The target was the divalent-cation tolerance protein CutA, from a bacterium of the candidate phyla: MDYISIYTTLPDEDIARKVAYKLVEERLVACVNFFPIKSVYRWKGNVEEDEEYAILMKSRRSIYHRVENRLKELHPYEVPAIVSYKIEDGLDKYLSWIEDETGGKDE

The starting binder was an antibody Fv: VH: QVQLVQSGAEVKKPGSSVKVSCKAFGGPSIPFMISWVRQAPGQGLEWMGRIVSVLGLANYAQKFQGRVTLIADKSTNTAYMELSSLRSEDTAVYYCAGIFFEFSGQYKEIWGQGTMVTVSS VL: DIQMTQSPSSLSASVGDRVTITCRASQGISSRVAWYQQKPEKAPKSLIYATKNLQSGVPSRFSGSGSGTDFTLTISSLQPEDFATYYCQQRHGYGRTFGGGTKVEIK

Predicted starting complex, target first:
Amino acid sequence: MDYISIYTTLPDEDIARKVAYKLVEERLVACVNFFPIKSVYRWKGNVEEDEEYAILMKSRRSIYHRVENRLKELHPYEVPAIVSYKIEDGLDKYLSWIEDETGGKDE
Amino acid sequence: QVQLVQSGAEVKKPGSSVKVSCKAFGGPSIPFMISWVRQAPGQGLEWMGRIVSVLGLANYAQKFQGRVTLIADKSTNTAYMELSSLRSEDTAVYYCAGIFFEFSGQYKEIWGQGTMVTVSS
Amino acid sequence: DIQMTQSPSSLSASVGDRVTITCRASQGISSRVAWYQQKPEKAPKSLIYATKNLQSGVPSRFSGSGSGTDFTLTISSLQPEDFATYYCQQRHGYGRTFGGGTKVEIK
């Protein structure tokens, strides 16, 4: 069984909270951590700095594309940063909980 | 090019309600986020609230909580601001502002032309 | 709601003058400040976002600075088209409260 963390950035806390609730309620992710970040990036030749909110989510790799598609529907950015990281190891009971909360054991 | 066109001027009596429309043209859909701002004659800008239509999320300035309702209608690409229990101090120009994000952090605004609402007995 | 105290409320200046306008937030808002220009009977125009990032098409004589609670808009050499009212706006969280405005008038 492969598990992943999924990361994206959002404009403010209330948007991040609402997206987090929707993804958990729809059982696409088991949990979401969201937190303020500072971003530095190059845009049209200029280095810009801004503040955003990040969300970091836990799910099963097999449903990544469902999570990505839903994030694209809810995301304000035309080209959002949506990436995943493989969970190499984790506490067995925690990983089993991720599978349970995303409906993997009902398949 | 996206444009926001607001409904025409209105004259209202105290105690009534007003519903100002803000329709998006020249783009595929209503802006992701719409902010509403008013300006009484000779006064500064006053933020009333914002709506994020795809999320069903509306947030209001404390002053207007309970009197303002923000609505977005995806099918007509139109946003609405409804203000109830009108008083003379609600006489103002009401603006909608569409908020667009092109790439992470990039922030653009398109403003409607404004709608004058006059509250008088 | 976060209060924005803007000063001065008005000022008189000549073409070529350096103009400085300040805003103070009632709590820390990091770098989430925008600046607007408004001419009579027109909708406001966005000049600066995230404290110091110029909007497209805004002349380089405009600059912004500050962090936390104290923010400044500077016009390095005032031009005839710059006589207008200027507003700061905080963007911390979902709120978008404005300062009271600064009217810049010809001397």

The site on CutA included a helical patch formed by I15, K18, V19, K22 and L74, which faced CDR-H2, with acidic D12 and D14 at its rim. The strand residues Y41 and W43 and the loop from P76 to V79 met CDR-H3, while an acidic stretch from E48 to E52 lay mainly against the light chain.

Numbering is sequential along each chain and follows no antibody scheme. Binder residues are marked heavy-chain or light-chain, and unmarked residues belong to CutA. Each variant was made from the template, meaning the best design so far. All structures and all effects on binding were computed, not measured.

With light-chain Y94Q installed, the Fv was predicted to be an equivalent binder. The CDR-L3 tyrosine had rested against D14, which glutamine only grazed. New salt bridges from heavy-chain R50 to D14 and from light-chain R96 to D12 may have compensated. The starting design remained the template.

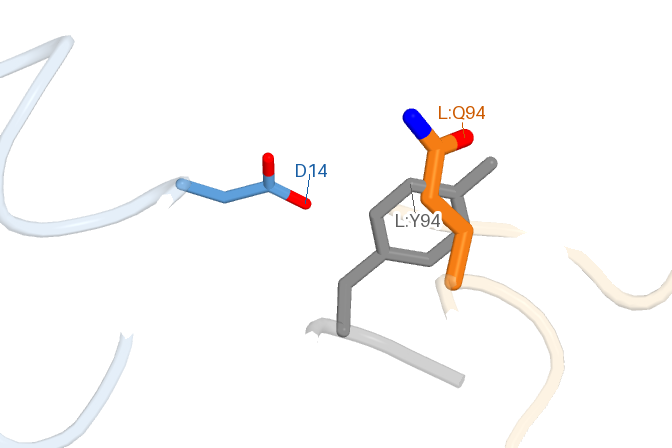
Light-chain Y94Q is shown near D14, with the old side chain gray, the new one orange and the target blue. Only one of the repeated predictions is pictured each time, with dashes for its possible hydrogen bonds; a bond that most other predictions lack is treated as absent in the text.

Swapping in light-chain R32L left modelled binding about level with the template, and the replacement was set aside. The CDR-L1 arginine had hydrogen-bonded to the P11 backbone and leaned on E51. Leucine kept only the E51 contact, suggesting that the hydrogen bond was dispensable at this stage.

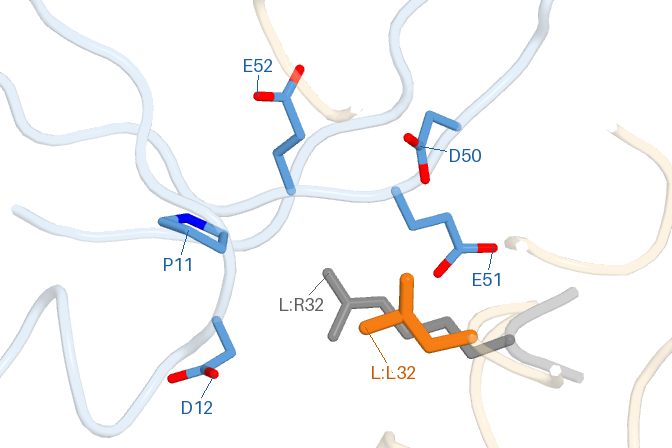
Light-chain R32L is shown with P11, D50 and E51.

For the variant carrying heavy-chain G56V, L57E and F103H with light-chain Y94F, predicted association was disfavored, so the template stood. The new CDR-H2 glutamate lay against K18 instead of D14 and I15, and its neighbors lost contact with I15 and V19. In CDR-H3, histidine retained W43 but lost V79. The valine made no lasting contact, and the light-chain phenylalanine still met D14. Reduced hydrophobic packing was a plausible cause, though no replacement was isolated.

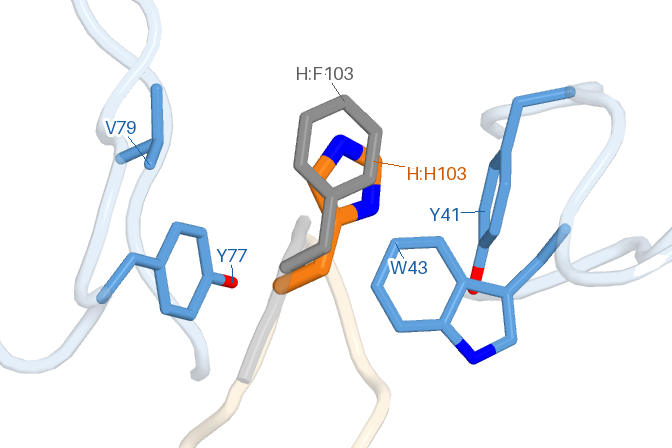
Heavy-chain F103H is shown with Y41, W43, Y77 and V79.

When heavy-chain L55R and light-chain S30R were tried, computed binding dropped sharply, and both were discarded. The leucine had nestled among I15, K18, V19, K22 and L74, and the serine had hydrogen-bonded to K38 and E51. The variant could not be placed reliably on CutA, so its contacts were unknown. Arginine would probably be ill suited to a hydrophobic patch bordered by lysines, but either replacement could have contributed.

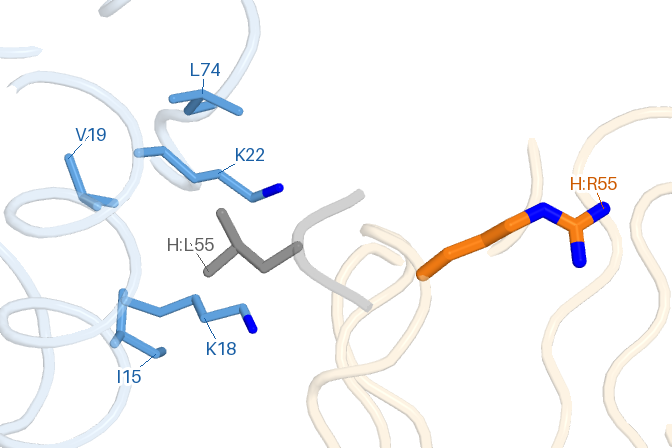
Heavy-chain L55R is overlaid on the template's pose, among I15, K18, V19, K22 and L74.

With light-chain G93S in place, predicted binding was essentially unchanged, and the template was kept. The CDR-L3 glycine had brushed D12, whereas serine found no stable partner. Salt bridges appeared from heavy-chain R50 to D14 and from light-chain R96 to D12, without evident net benefit.

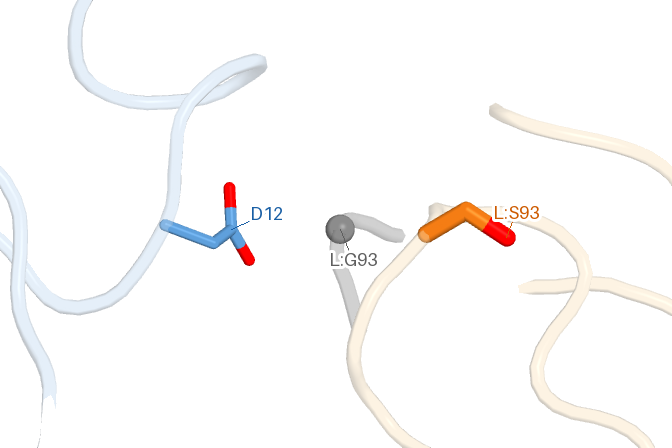
Light-chain G93S is shown near D12.

Introducing heavy-chain S104L gave a variant expected to bind much like the template, and it was not adopted. This CDR-H3 position kept its backbone hydrogen bond to Y41 but traded a hydrogen bond to E52 and contact with Y77 for packing against Y41. The polar loss and nonpolar gain may have balanced.

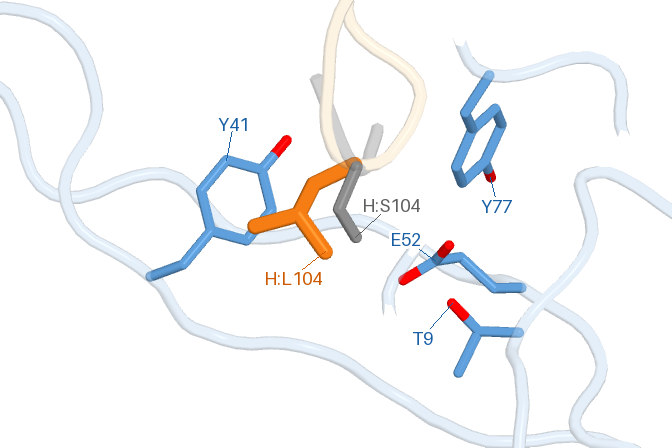
Heavy-chain S104L is shown with Y41, E52 and Y77.

For light-chain Y49H, modelled association was on par with the template, which stayed in place. The framework tyrosine had hydrogen-bonded to E48, and the shorter histidine scarcely reached it. That bond apparently contributed little, as is common when water can supply an alternative partner.

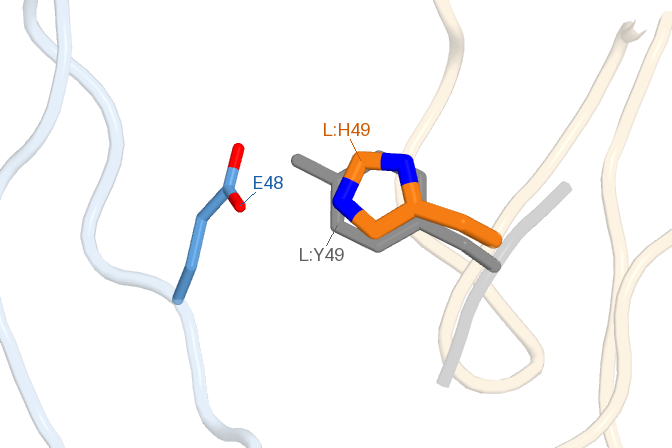
Light-chain Y49H is shown beside E48.

When light-chain N53H was tried, predicted binding rose, and this variant became the template. The CDR-L2 asparagine had touched E48 and hydrogen-bonded to the E49 backbone, while histidine only skimmed both, so the local contacts did not explain the gain. Changes in CDR-H3 may have mattered: heavy-chain E102 formed a salt bridge with K44, and heavy-chain F103 and S104 settled against Y41.

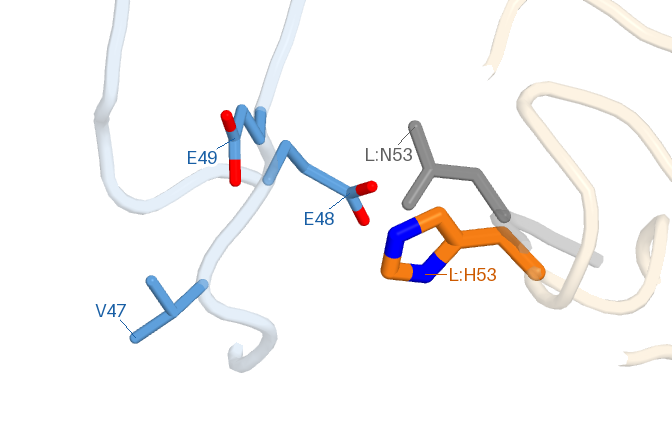
Light-chain N53H is shown with V47, E48 and E49.

With heavy-chain L57R and light-chain R32K, Y49N and G93R installed, the Fv was predicted to be a far inferior binder and was rejected. In the light chain, lysine lost the salt bridge that arginine now made with D50, asparagine fell short of E48, and the new arginine paired with E13. The CDR-H2 arginine left D14 and I15 for K18, and its neighbors again lost I15 and V19. Opposite charges at heavy-chain position 57 had thus accompanied the same disruption, suggesting a need for hydrophobicity there.

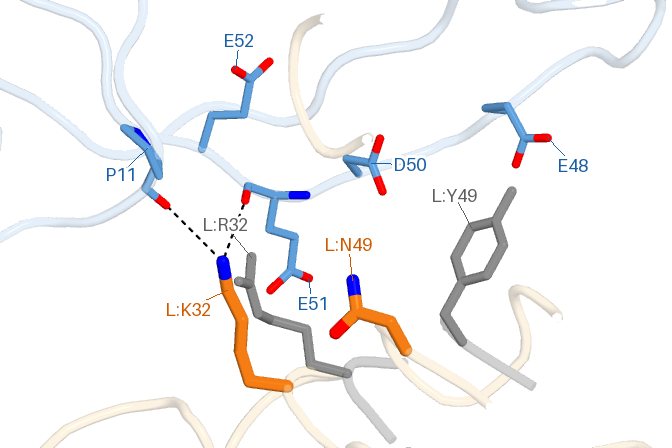
Light-chain R32K and Y49N are shown with P11, E48, D50 and E51.

Swapping in heavy-chain V54I and S104Y produced a weaker binder in the model, so neither was retained. Isoleucine touched L74 as valine had. Tyrosine spread across S39, Y41 and E52 and made a backbone hydrogen bond to Y41, but gave up serine's hydrogen bond to E52. Nearby, the salt bridge to K44 and the heavy-chain G105 backbone bond to D50 disappeared, perhaps because the bulky ring displaced the loop.

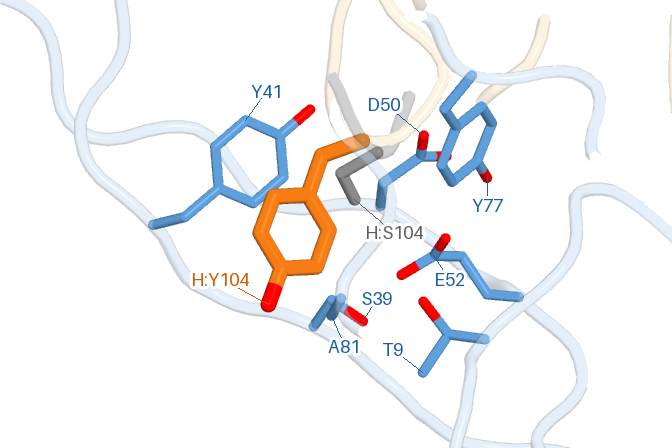
Heavy-chain S104Y is shown with S39, Y41, D50 and E52.

For the variant carrying heavy-chain F32S, G56D, E102L and Q106H, computed association was favored, and all four entered the template. In CDR-H1, serine gave up phenylalanine's contacts with I15 and H75 but stayed against P76 and hydrogen-bonded to its backbone. Leucine lost the W43 contact and K44 salt bridge while preserving main-chain hydrogen bonds with E78 and V79. Histidine engaged Y41 and W43 as glutamine had, and aspartate, like glycine, had no regular partner. These contacts offered no clear explanation for the gain.

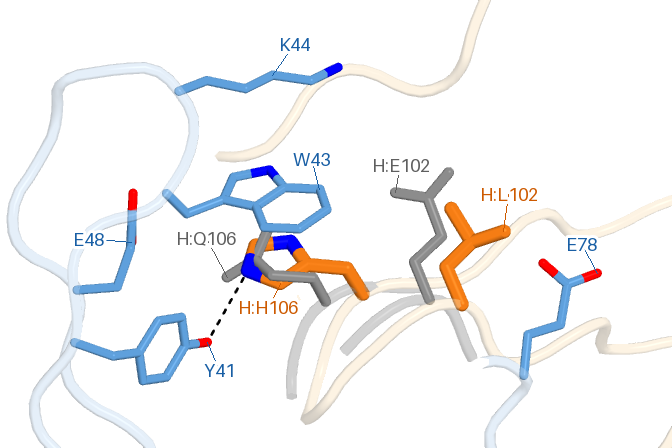
Heavy-chain E102L and Q106H are shown with Y41, W43, K44 and E78.

When heavy-chain R50V was tried, modelled binding fell steeply, and the arginine was kept. This CDR-H2 residue had formed a salt bridge with D12, whereas the short, uncharged valine made no persistent contact. Because the replacement came alone, it gave good evidence that a positive side chain reaching the acidic rim mattered.

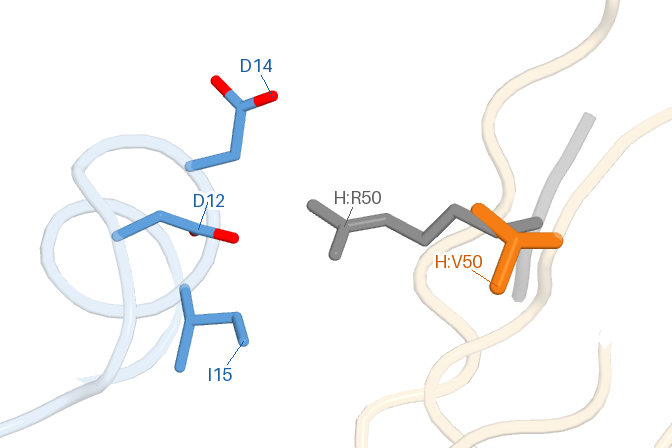
Heavy-chain R50V is shown with D12, D14 and I15.

With heavy-chain L55F and F103I installed, the Fv was predicted to bind much more weakly, and the template stood. In CDR-H2, phenylalanine stayed on the helical patch but missed I15. In CDR-H3, isoleucine held W43 but missed Y41. A main-chain bond to E78 and the salt bridge to D50 also vanished. Both replacements were hydrophobic, so shape probably mattered at one or both positions.

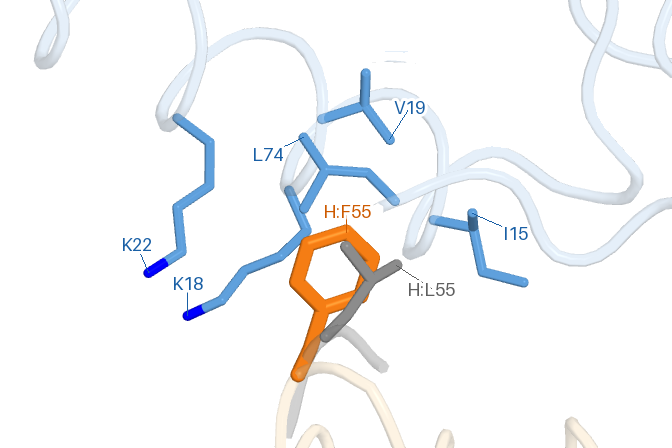
Heavy-chain L55F is shown among I15, K18, V19, K22 and L74.

Swapping in heavy-chain S104T and light-chain R32K left expected affinity about the same, and neither was carried forward. Threonine stayed against Y41, added contact with E52, and made a backbone hydrogen bond to Y41 instead of Y77. Lysine lost the bond to P11 but this time preserved the D50 salt bridge, along with the bond to the E51 backbone. The same lysine was therefore unlikely to explain the earlier large decrease by itself.

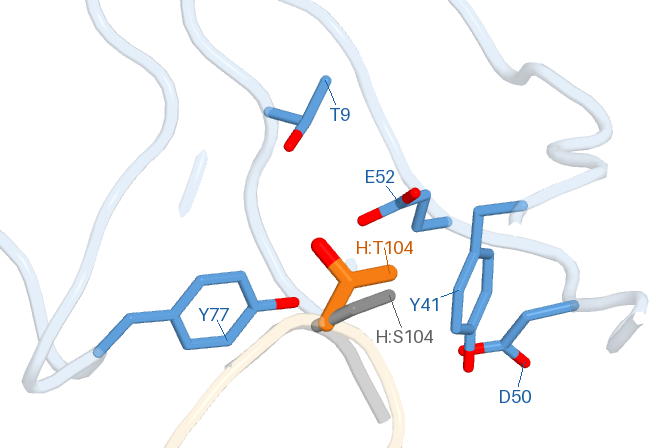
Heavy-chain S104T is shown with Y41, E52 and Y77.

For heavy-chain G105P combined with light-chain Y94S, predicted association was favored, making this the new template. Proline rested against D50, which glycine had only brushed, and may also have stiffened CDR-H3. Serine hydrogen-bonded to D14, where the tyrosine no longer made a consistent contact. Heavy-chain L102 also gained packing against W43, E78 and V79. Either replacement, or both, could have supplied the benefit.

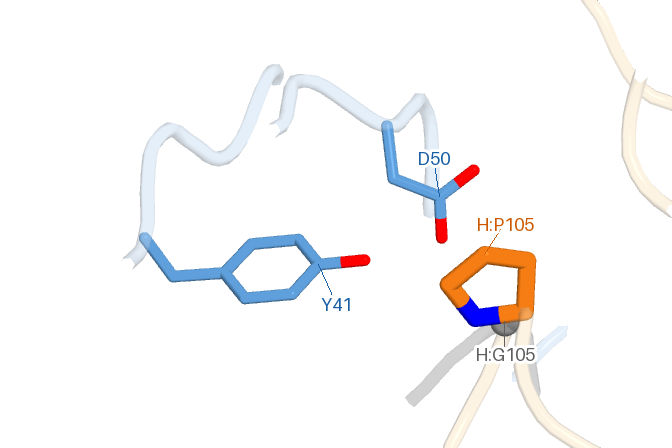
Heavy-chain G105P is shown with Y41 and D50.

When heavy-chain V54K and F101L were tried, computed binding rose, and both joined the template. Lysine preserved valine's contact with L74 and added hydrogen bonds to the backbone of K72 and H75, a plausible fit for a positive group near exposed carbonyls at a helix end. Leucine relinquished phenylalanine's contacts with P11 and P76 but kept Y77 and the main-chain bond with E78. The new bonds suggested a role for lysine, although it was not tested alone.

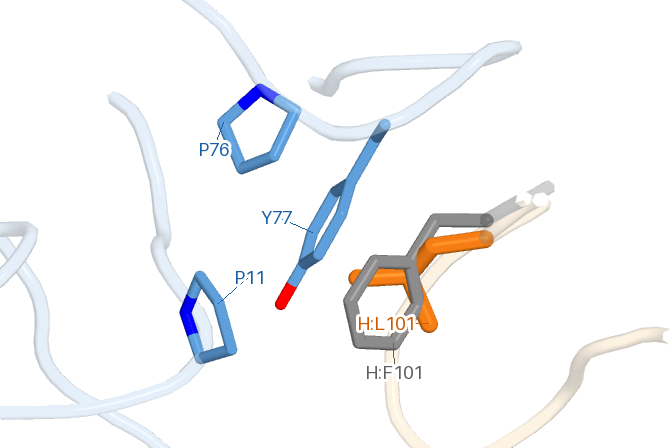
Heavy-chain F101L is shown with P11, P76 and Y77.

With heavy-chain L101M and light-chain R32E installed, the Fv was predicted to be an inferior binder and was not retained. Methionine recovered contact with P11 and P76, although heavy-chain F103 lost Y41 and Y77. Glutamate forfeited arginine's salt bridge with D50 and its bonds to the P11 and E51 backbones. Since leucine and lysine had each been tolerated at this light-chain position in earlier templates, repulsion from the acidic strand was a reasonable, if unproven, explanation.

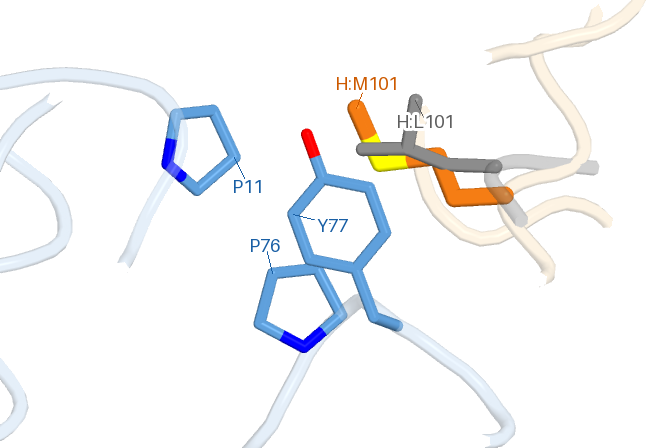
Heavy-chain L101M is shown with P11, P76 and Y77.

The best design overall carried heavy-chain F32S, V54K, G56D, F101L, E102L, G105P and Q106H, together with light-chain N53H and Y94S. It was predicted to bind far better than the starting Fv, and its interface was modelled with confidence.

Its sequence was: VH: QVQLVQSGAEVKKPGSSVKVSCKAFGGPSIPSMISWVRQAPGQGLEWMGRIVSKLDLANYAQKFQGRVTLIADKSTNTAYMELSSLRSEDTAVYYCAGIFLLFSPHYKEIWGQGTMVTVSS VL: DIQMTQSPSSLSASVGDRVTITCRASQGISSRVAWYQQKPEKAPKSLIYATKHLQSGVPSRFSGSGSGTDFTLTISSLQPEDFATYYCQQRHGSGRTFGGGTKVEIK

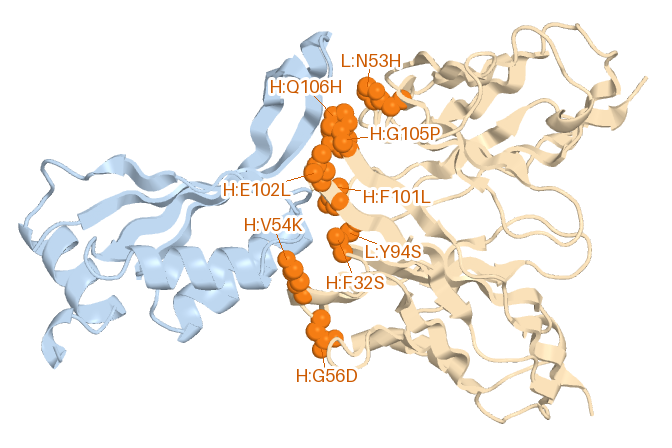
The final complex is shown with CutA pale blue, the Fv pale orange and the side chains that differ from the start as orange spheres.

On the helical patch, the predictions favored aliphatic side chains, with heavy-chain V52, L55 and L57 gathered around I15. At its borders, heavy-chain K54 reached the backbone of K72 and H75, and the small, polar light-chain S94 met D14. The clearest single requirement was heavy-chain R50, paired with D12.

In CDR-H3, the favored arrangement used the main chain of heavy-chain L101 and L102 to bond along E78 and V79, and the rings of heavy-chain F103 and H106 to cover Y41 and W43. Between the rings lay a small or medium side chain at heavy-chain position 104 and a proline against D50. The acidic strand suited arginine or lysine at light-chain position 32, along with light-chain H53, which hydrogen-bonded to E48 in the final model.

The predictions argued most directly against removing the partner of D12. More tentatively, because these replacements came in combinations, they disfavored arginine or phenylalanine at heavy-chain position 55, either charge at heavy-chain position 57, loss of heavy-chain F103, tyrosine at heavy-chain position 104, and a negative charge at light-chain position 32.